# Minibinder variants against a Bacillales NUDIX domain-containing protein

Target, a NUDIX domain-containing protein from Bacillales: MDAVFKTENIIFNYRVAGVWLYKKHVLLHREAKDFHWSLPGGRVKVGEDSQTAIQREFEEELGLKANVGKLIWSVENFFEYNRNKYHEIGFYYYILNVPEVFNSTGFYGKEGERLIYQWTPIEELPSMELYPEILKTEIKILPNESNHFIVKDV

Starting design, a 70-residue minibinder: RLTIEELFALLEADPLNKDLANEFIAAVFRRLQEIRDGEDGDEEDPDEQAEEVWDRFMAYQDLVAAAERQ

Co-folded model of the target and the binder:
Amino acid sequence: MDAVFKTENIIFNYRVAGVWLYKKHVLLHREAKDFHWSLPGGRVKVGEDSQTAIQREFEEELGLKANVGKLIWSVENFFEYNRNKYHEIGFYYYILNVPEVFNSTGFYGKEGERLIYQWTPIEELPSMELYPEILKTEIKILPNESNHFIVKDV
Amino acid sequence: RLTIEELFALLEADPLNKDLANEFIAAVFRRLQEIRDGEDGDEEDPDEQAEEVWDRFMAYQDLVAAAERQ
């Protein structure tokens, strides 16, 4: 059961994501039918810790046994998407693995053509539809200790 | 607290050590932040300084890739 619930006005959800860096690129993903990029990850399950969740998500989507590094960010994210208001808690972990295959073209994961993954140059992030928007700057200068952010769209 | 060079030397001997990797990555990104914030004053080109740090980071990743093939 995913850690998500709806109130009358707000959808609460809890997700994890991985920061996977290689050759000044970061791995991003989006739904094939959408143009909103984000870091690979997904919702945490009730009773599951965040490190287990990121390992599970990377295995399910990429077939990768993730070596999970340090917690980089904890983010309270308040935004609107498809006419729904969201209250999201996100934990962001560094991914210690080195990719076996690296190219600049988009590719699919283990779940078929629903998600598109792309190794994206870090310098191109400011020009992208990347969410949460703090990623456009913060991926360039990851902290030596985890940072807490509160991000409000509205 | 160990320097990037000291941590790299330790990782050369034990490239899959998670605790060393986390400390090395923290040191790399701390240095990149110092360069971006201009903490070196009127040092040489910040872009050149940052590139040297990125080169060390990628060298670490080469060690990891080699170790994972074993």

The target site spans strand residues L21, Y22 and Y94, helical residues I122 and K140, and loop segments 23–24, 67–70, 96–98 and 141–144. Binder helix 2 initially runs from target V68 and L96 past Y94 to L142 and N144. Binder helix 3 lies against target residues 21–24, V98 and I122.

Nothing here was made or tested; all structures and binding effects are predictions. The starting design is the first lead.

## Variant 1

R30->Q with Q61->E is predicted to be favorable for binding. On helix 3, binder Q61 hydrogen-bonds to the target L21 backbone and touches Y22 and V98; E61 keeps Y22 and bonds to the K23 backbone instead. The acid may suit the neighboring target lysines. On helix 2, Q30 gives up a faint contact with target N144. The two effects cannot be separated, and both mutations enter the current lead.

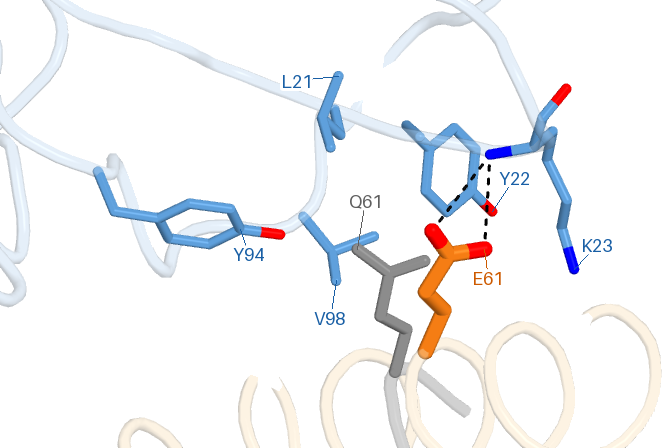
Q61->E near target L21, Y22, K23, Y94 and V98, with the old side chain gray, the new one orange and target residues blue. Only one of the repeated predictions is pictured each time, with dashes for its possible hydrogen bonds; a bond that most other predictions lack is treated as absent in the text.

## Variant 2

As a variant of the current lead, M58->D is predicted to be a weaker binder. Binder M58, on helix 3, rests against target K23, which aspartate hardly reaches. Despite the lysine's charge, a long nonpolar side chain seems to serve better, probably by covering its hydrocarbon stem. The mutation is dropped.

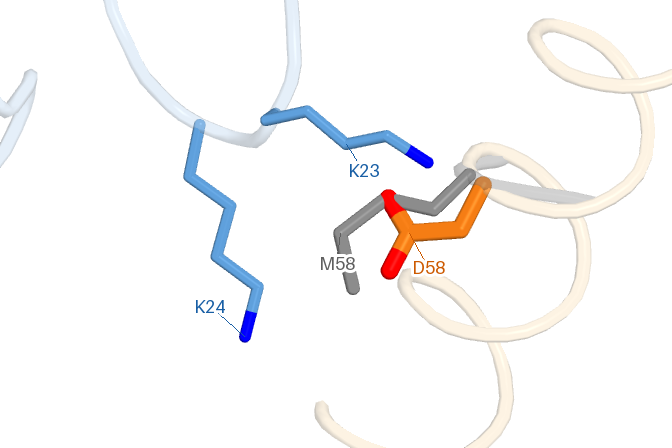
M58->D beside target K23 and K24.

## Variant 3

With K18->S, I25->V and M58->D, predicted target engagement is reduced. On helix 2, binder S18 keeps a hydrogen bond to target N67 but loses the lysine's contact with L96, while V25 still meets Y94. D58 trades packing on target K23 for a backbone hydrogen bond, and binder W54 leaves target I122. New contacts from binder A21 and R36 apparently do not compensate, and the lead stands.

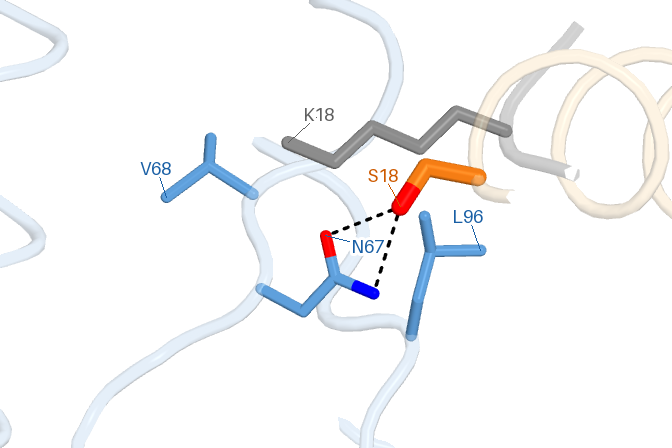
K18->S with target N67, V68 and L96.

## Variant 4

In silico, A21->G should lower affinity for the target. Both residues only graze target L96, so the contacts do not explain the result. Glycine's flexibility may destabilize binder helix 2. Alanine stays.

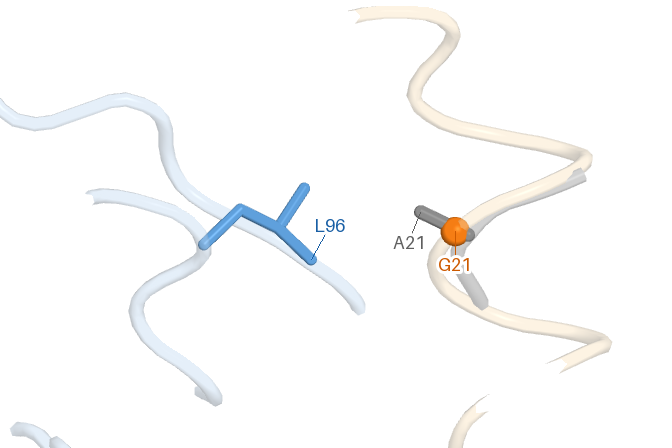
A21->G next to target L96.

## Variant 5

L2->R, F8->Y and E68->Q together have a favorable predicted effect on binding. Binder E68, near the end of helix 3, only brushes target N97 and V98. Q68 packs against V98 and hydrogen-bonds to its backbone; unlike a carboxylate, an amide can donate as well as accept such bonds. Binder positions 2 and 8 make no lasting target contact but could act through the fold. All three mutations join the lead.

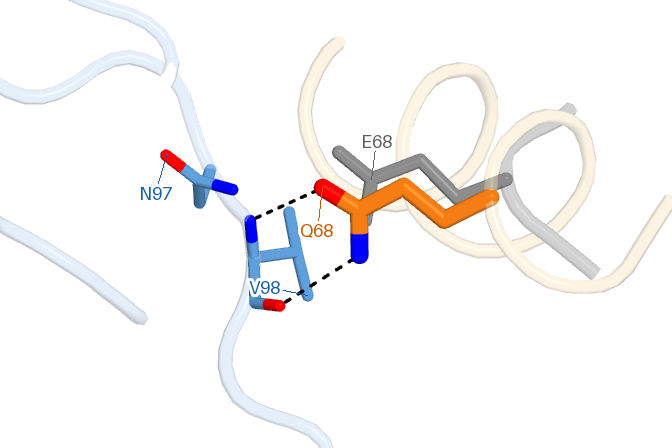
E68->Q beside target N97 and V98.

## Variant 6

Q33->R is expected to make the lead a stronger binder. On helix 2, arginine keeps the glutamine's contact with target I141 and adds hydrogen bonds to the L142 backbone and N144. Its reach and multiple donors appear well suited to this loop. Binder F29 and R36 also settle onto target I141, although hydrogen bonds to the K70 and K140 backbones and binder A26's packing on N144 are lost. R33 is carried forward.

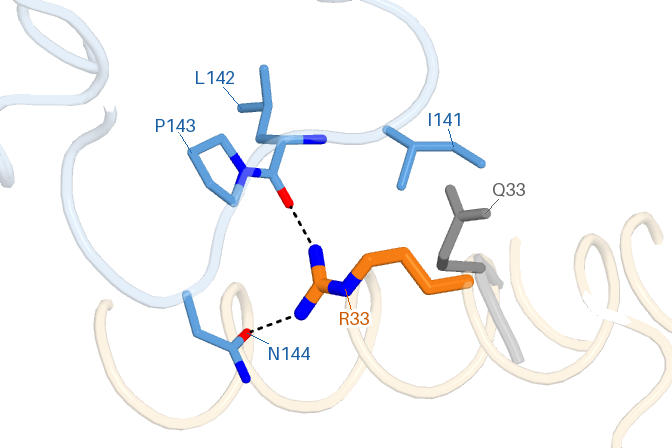
Q33->R with target I141, L142, P143 and N144.

## Variant 7

Predicted engagement with R36->S and Y60->H is reduced relative to the current lead. Serine, on binder helix 2, scarcely reaches target I141, where the arginine packs. Histidine, on helix 3, loses the tyrosine's slight contact with target L96. Less coverage of these nonpolar residues may outweigh new contacts with target K70, P143 and N144. Neither mutation is kept.

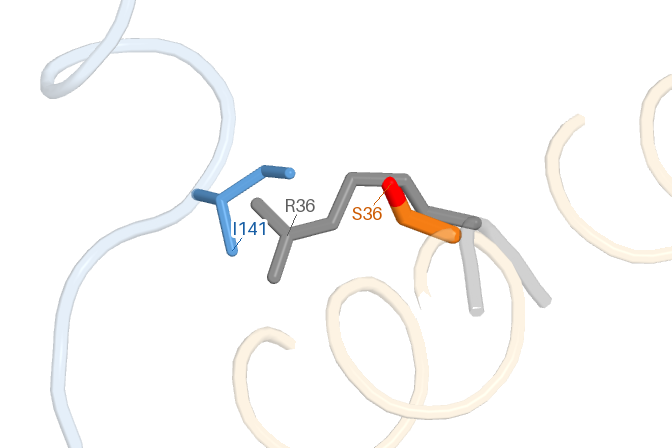
R36->S beside target I141.

## Variant 8

In silico, A21->I, F29->A and A65->M should lower affinity. Binder I21 packs more fully on target L96, and M65 maintains contact with V98. On helix 2, however, F29 bridges target L21, I141 and L142, whereas A29 meets only L142 and N144. Binder L32 and W54 gain contact with L142 but probably cannot replace the ring. The lead is unchanged.

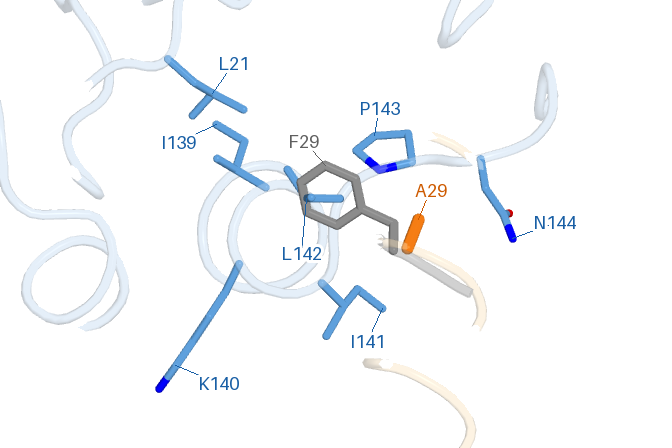
F29->A with target L21 and residues I139 through N144.

## Variant 9

F29->L with F57->L is predicted to be strongly unfavorable for binding. Binder L29 touches target L142 and P143 but loses L21 and I141, suggesting that nonpolar character alone is insufficient. Binder R33 also loses its bond to the L142 backbone, and Q68 its packing on V98. Position 57, on helix 3, grazes target Y94 either way and may matter more to the binder's core. Both phenylalanines stay.

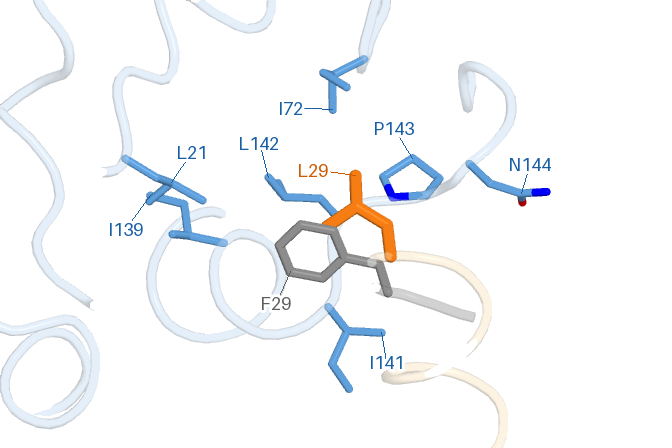
F29->L with target L21, I72, I139 and residues I141 through N144.

## Variant 10

The variant carrying L32->M, R36->Y and Y60->W is a weaker binder by prediction. Binder M32 loses a marginal contact with target I141, Y36 packs there as arginine does, and W60 gains firmer contact with L96. These contacts offer no clear reason for the decline, and the mutations are discarded.

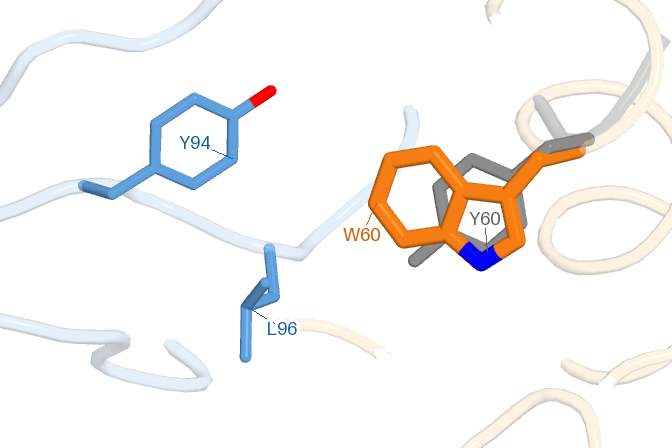
Y60->W near target Y94 and L96.

## Variant 11

With L32->H, D62->E and V64->P, predicted engagement falls far below that of the current lead. No binding mode is modelled with confidence, so the new contacts are unknown. In the lead, binder L32 brushes target I141, D62 forms a salt bridge with K23, and V64 packs on V98. Proline may disrupt helix 3, though it is not tested alone. The lead stands.

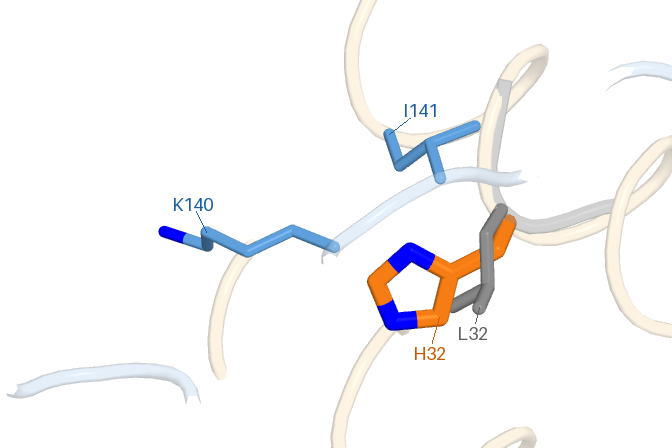
L32->H near target K140 and I141, with the variant laid onto the earlier design's pose.

## Variant 12

In silico, W54->Q with V64->F should lower affinity sharply. On helix 3, binder W54 spans target K24 and I122, while Q54 retains only K24. F64 still meets target V98, but binder Q68 no longer packs there. Loss of the broad indole surface and crowding near V98 are both plausible causes. Neither mutation is adopted.

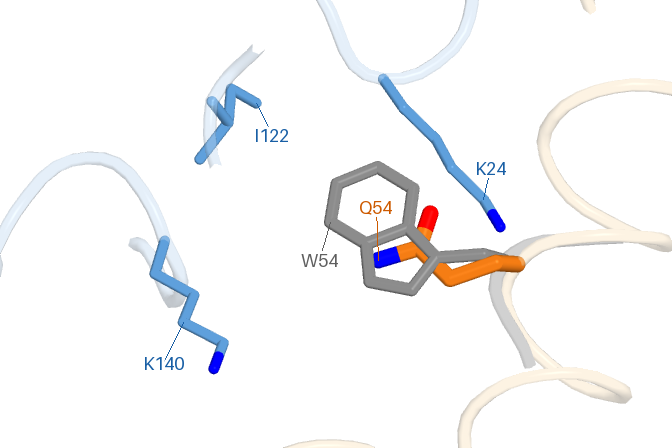
W54->Q with target K24, I122 and K140.

## Variant 13

K18->N, R33->K and E61->T have a strongly unfavorable predicted effect. Binder N18 still touches target L96 but bonds to N67 instead of the V68 backbone. K33 keeps arginine's charge and its contact with target I141, yet loses both hydrogen bonds. T61 loses the bond to the target K23 backbone. The binder D62 salt bridge and the packing of F29 and R36 on target I141 also disappear. These losses probably add up, and the lead is retained.

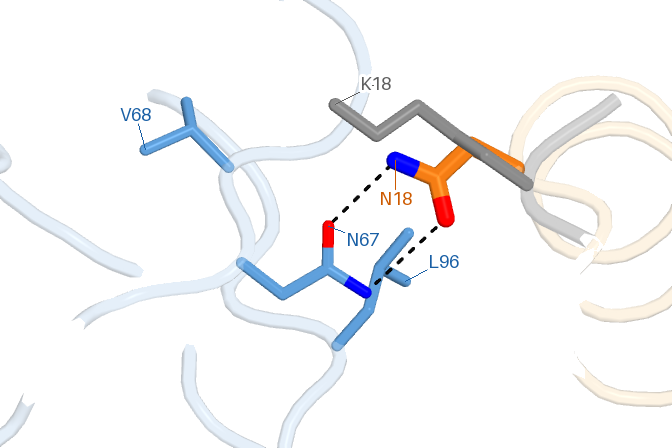
K18->N with target N67, V68 and L96.

## Variant 14

Relative to the current lead, the variant with Q30->A, L32->R and E61->Q is predicted to bind more weakly. Binder Q30 hydrogen-bonds to target N144 in the present lead, which alanine cannot do, while R32 gains a bond to the K140 backbone. Q61 resumes its original contacts with target L21, Y22 and V98. Both the position 61 bond and the binder D62 salt bridge to target K23 vanish, suggesting that glutamate helps hold this region. The set is dropped.

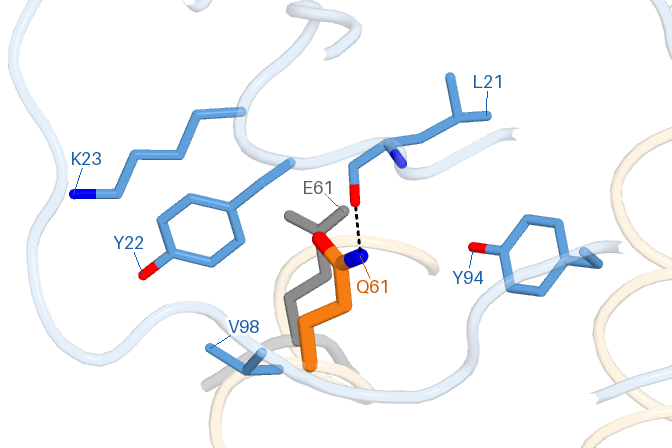
E61->Q with target L21, Y22, K23, Y94 and V98.

## Variant 15

Predicted engagement with W54->E, V64->I and Q68->W is greatly reduced, and the variant cannot be placed reliably on the target. The mutations remove the binder tryptophan that covers target K24 and I122 and enlarge two residues facing V98. Disturbing both ends of the helix 3 interface could account for the result. The lead is unchanged.

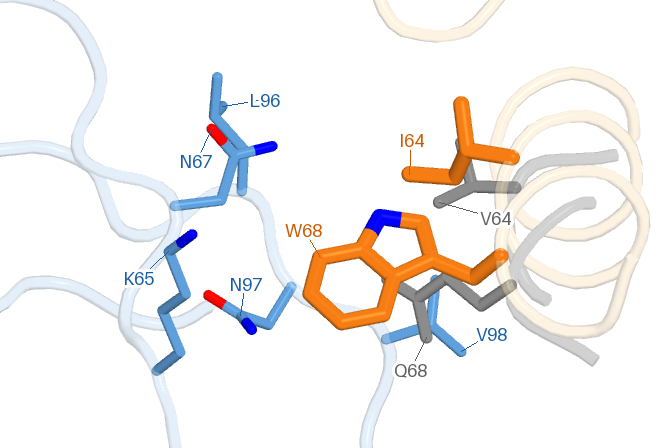
Q68->W and V64->I with target K65, N67, L96, N97 and V98.

## Variant 16

In silico, I25->M, M58->A and Y60->K should lower affinity substantially, with the bound arrangement left uncertain. In the lead, binder I25 packs on target Y94, M58 covers K23 and K24, and Y60 grazes L96. Shortening M58 may cost packing, as aspartate appears to in variant 2, but the individual effects are unresolved. None is carried forward.

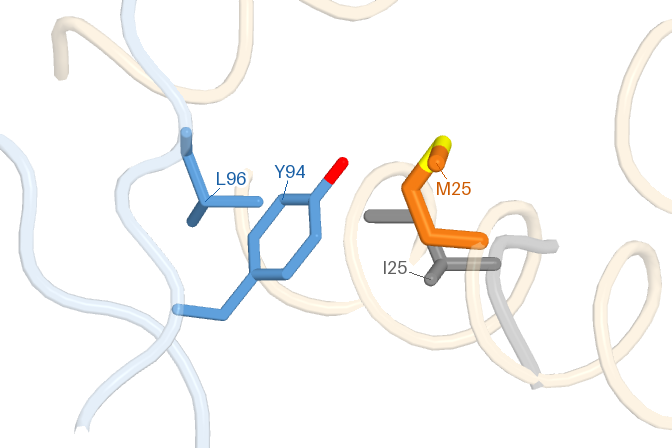
I25->M near target Y94 and L96, with the variant laid onto the earlier design's pose.

## Variant 17

A26->M, A65->L and Q68->N are together predicted to be roughly neutral for binding. Binder M26 packs on target K70 and N144, where alanine only brushes N144, and L65 extends from V98 to E100. The shorter N68 loses the hydrogen bond and most of the packing at target V98. Gains and losses may cancel, and the lead stays.

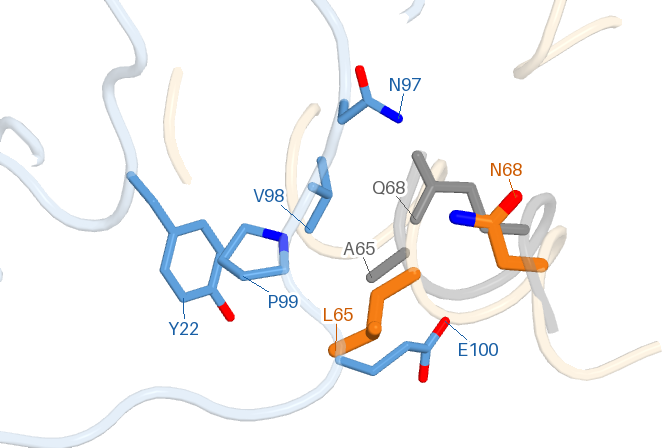
A65->L and Q68->N with target Y22, N97, V98, P99 and E100.

## Variant 18

The variant with F29->A, F57->V and E61->D is expected to be a much weaker binder. Binder A29 again misses target L21 and I141, and V57 loses a faint contact with Y94, while D61 preserves the glutamate's contacts. Binder K18 and Q68 stop packing on target L96 and V98. As in variant 9, replacing both phenylalanines may loosen the interface and the fold together. The mutations are not kept.

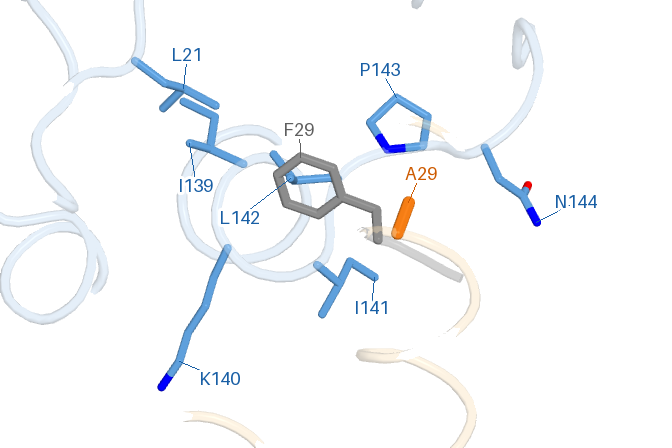
F29->A shown with target L21 and residues I139 through N144.

## Final design

The best design is variant 6, which carries L2->R, F8->Y, R30->Q, Q33->R, Q61->E and E68->Q. It is predicted to bind far better than the start, with a confidently modelled interface.

Final sequence: RRTIEELYALLEADPLNKDLANEFIAAVFQRLREIRDGEDGDEEDPDEQAEEVWDRFMAYEDLVAAAQRQ

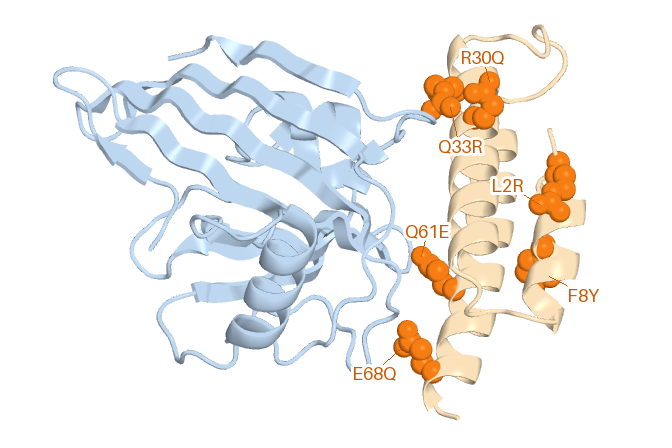
The whole final complex, with the target pale blue, the binder pale orange and side chains that differ from the start as orange spheres.

## What the target wants from a binder

On binder helix 2, the predictions favor phenylalanine at 29 across target L21, I141 and L142, and arginine at 33 to hydrogen-bond with the L142 backbone and N144. R33 is the only gain traced to a single mutation. Binder Q30 and R36 support the same target loop, while I25 covers Y94 and the long K18 reaches L96 and the V68 backbone.

On helix 3, they favor broad or long nonpolar side chains, W54 and M58, against target I122 and the lysines K23 and K24. Acidic binder residues at 61 and 62 engage the backbone and charge of K23. Around target V98, the preferred design has compact V64 and A65, plus a glutamine at 68 that reaches the backbone.

The predictions argue directly against aspartate at binder position 58 and glycine at 21. Less directly, since these changes come in combinations, they disfavor shrinking binder F29, W54 or F57, substituting lysine for R33, and placing proline in helix 3.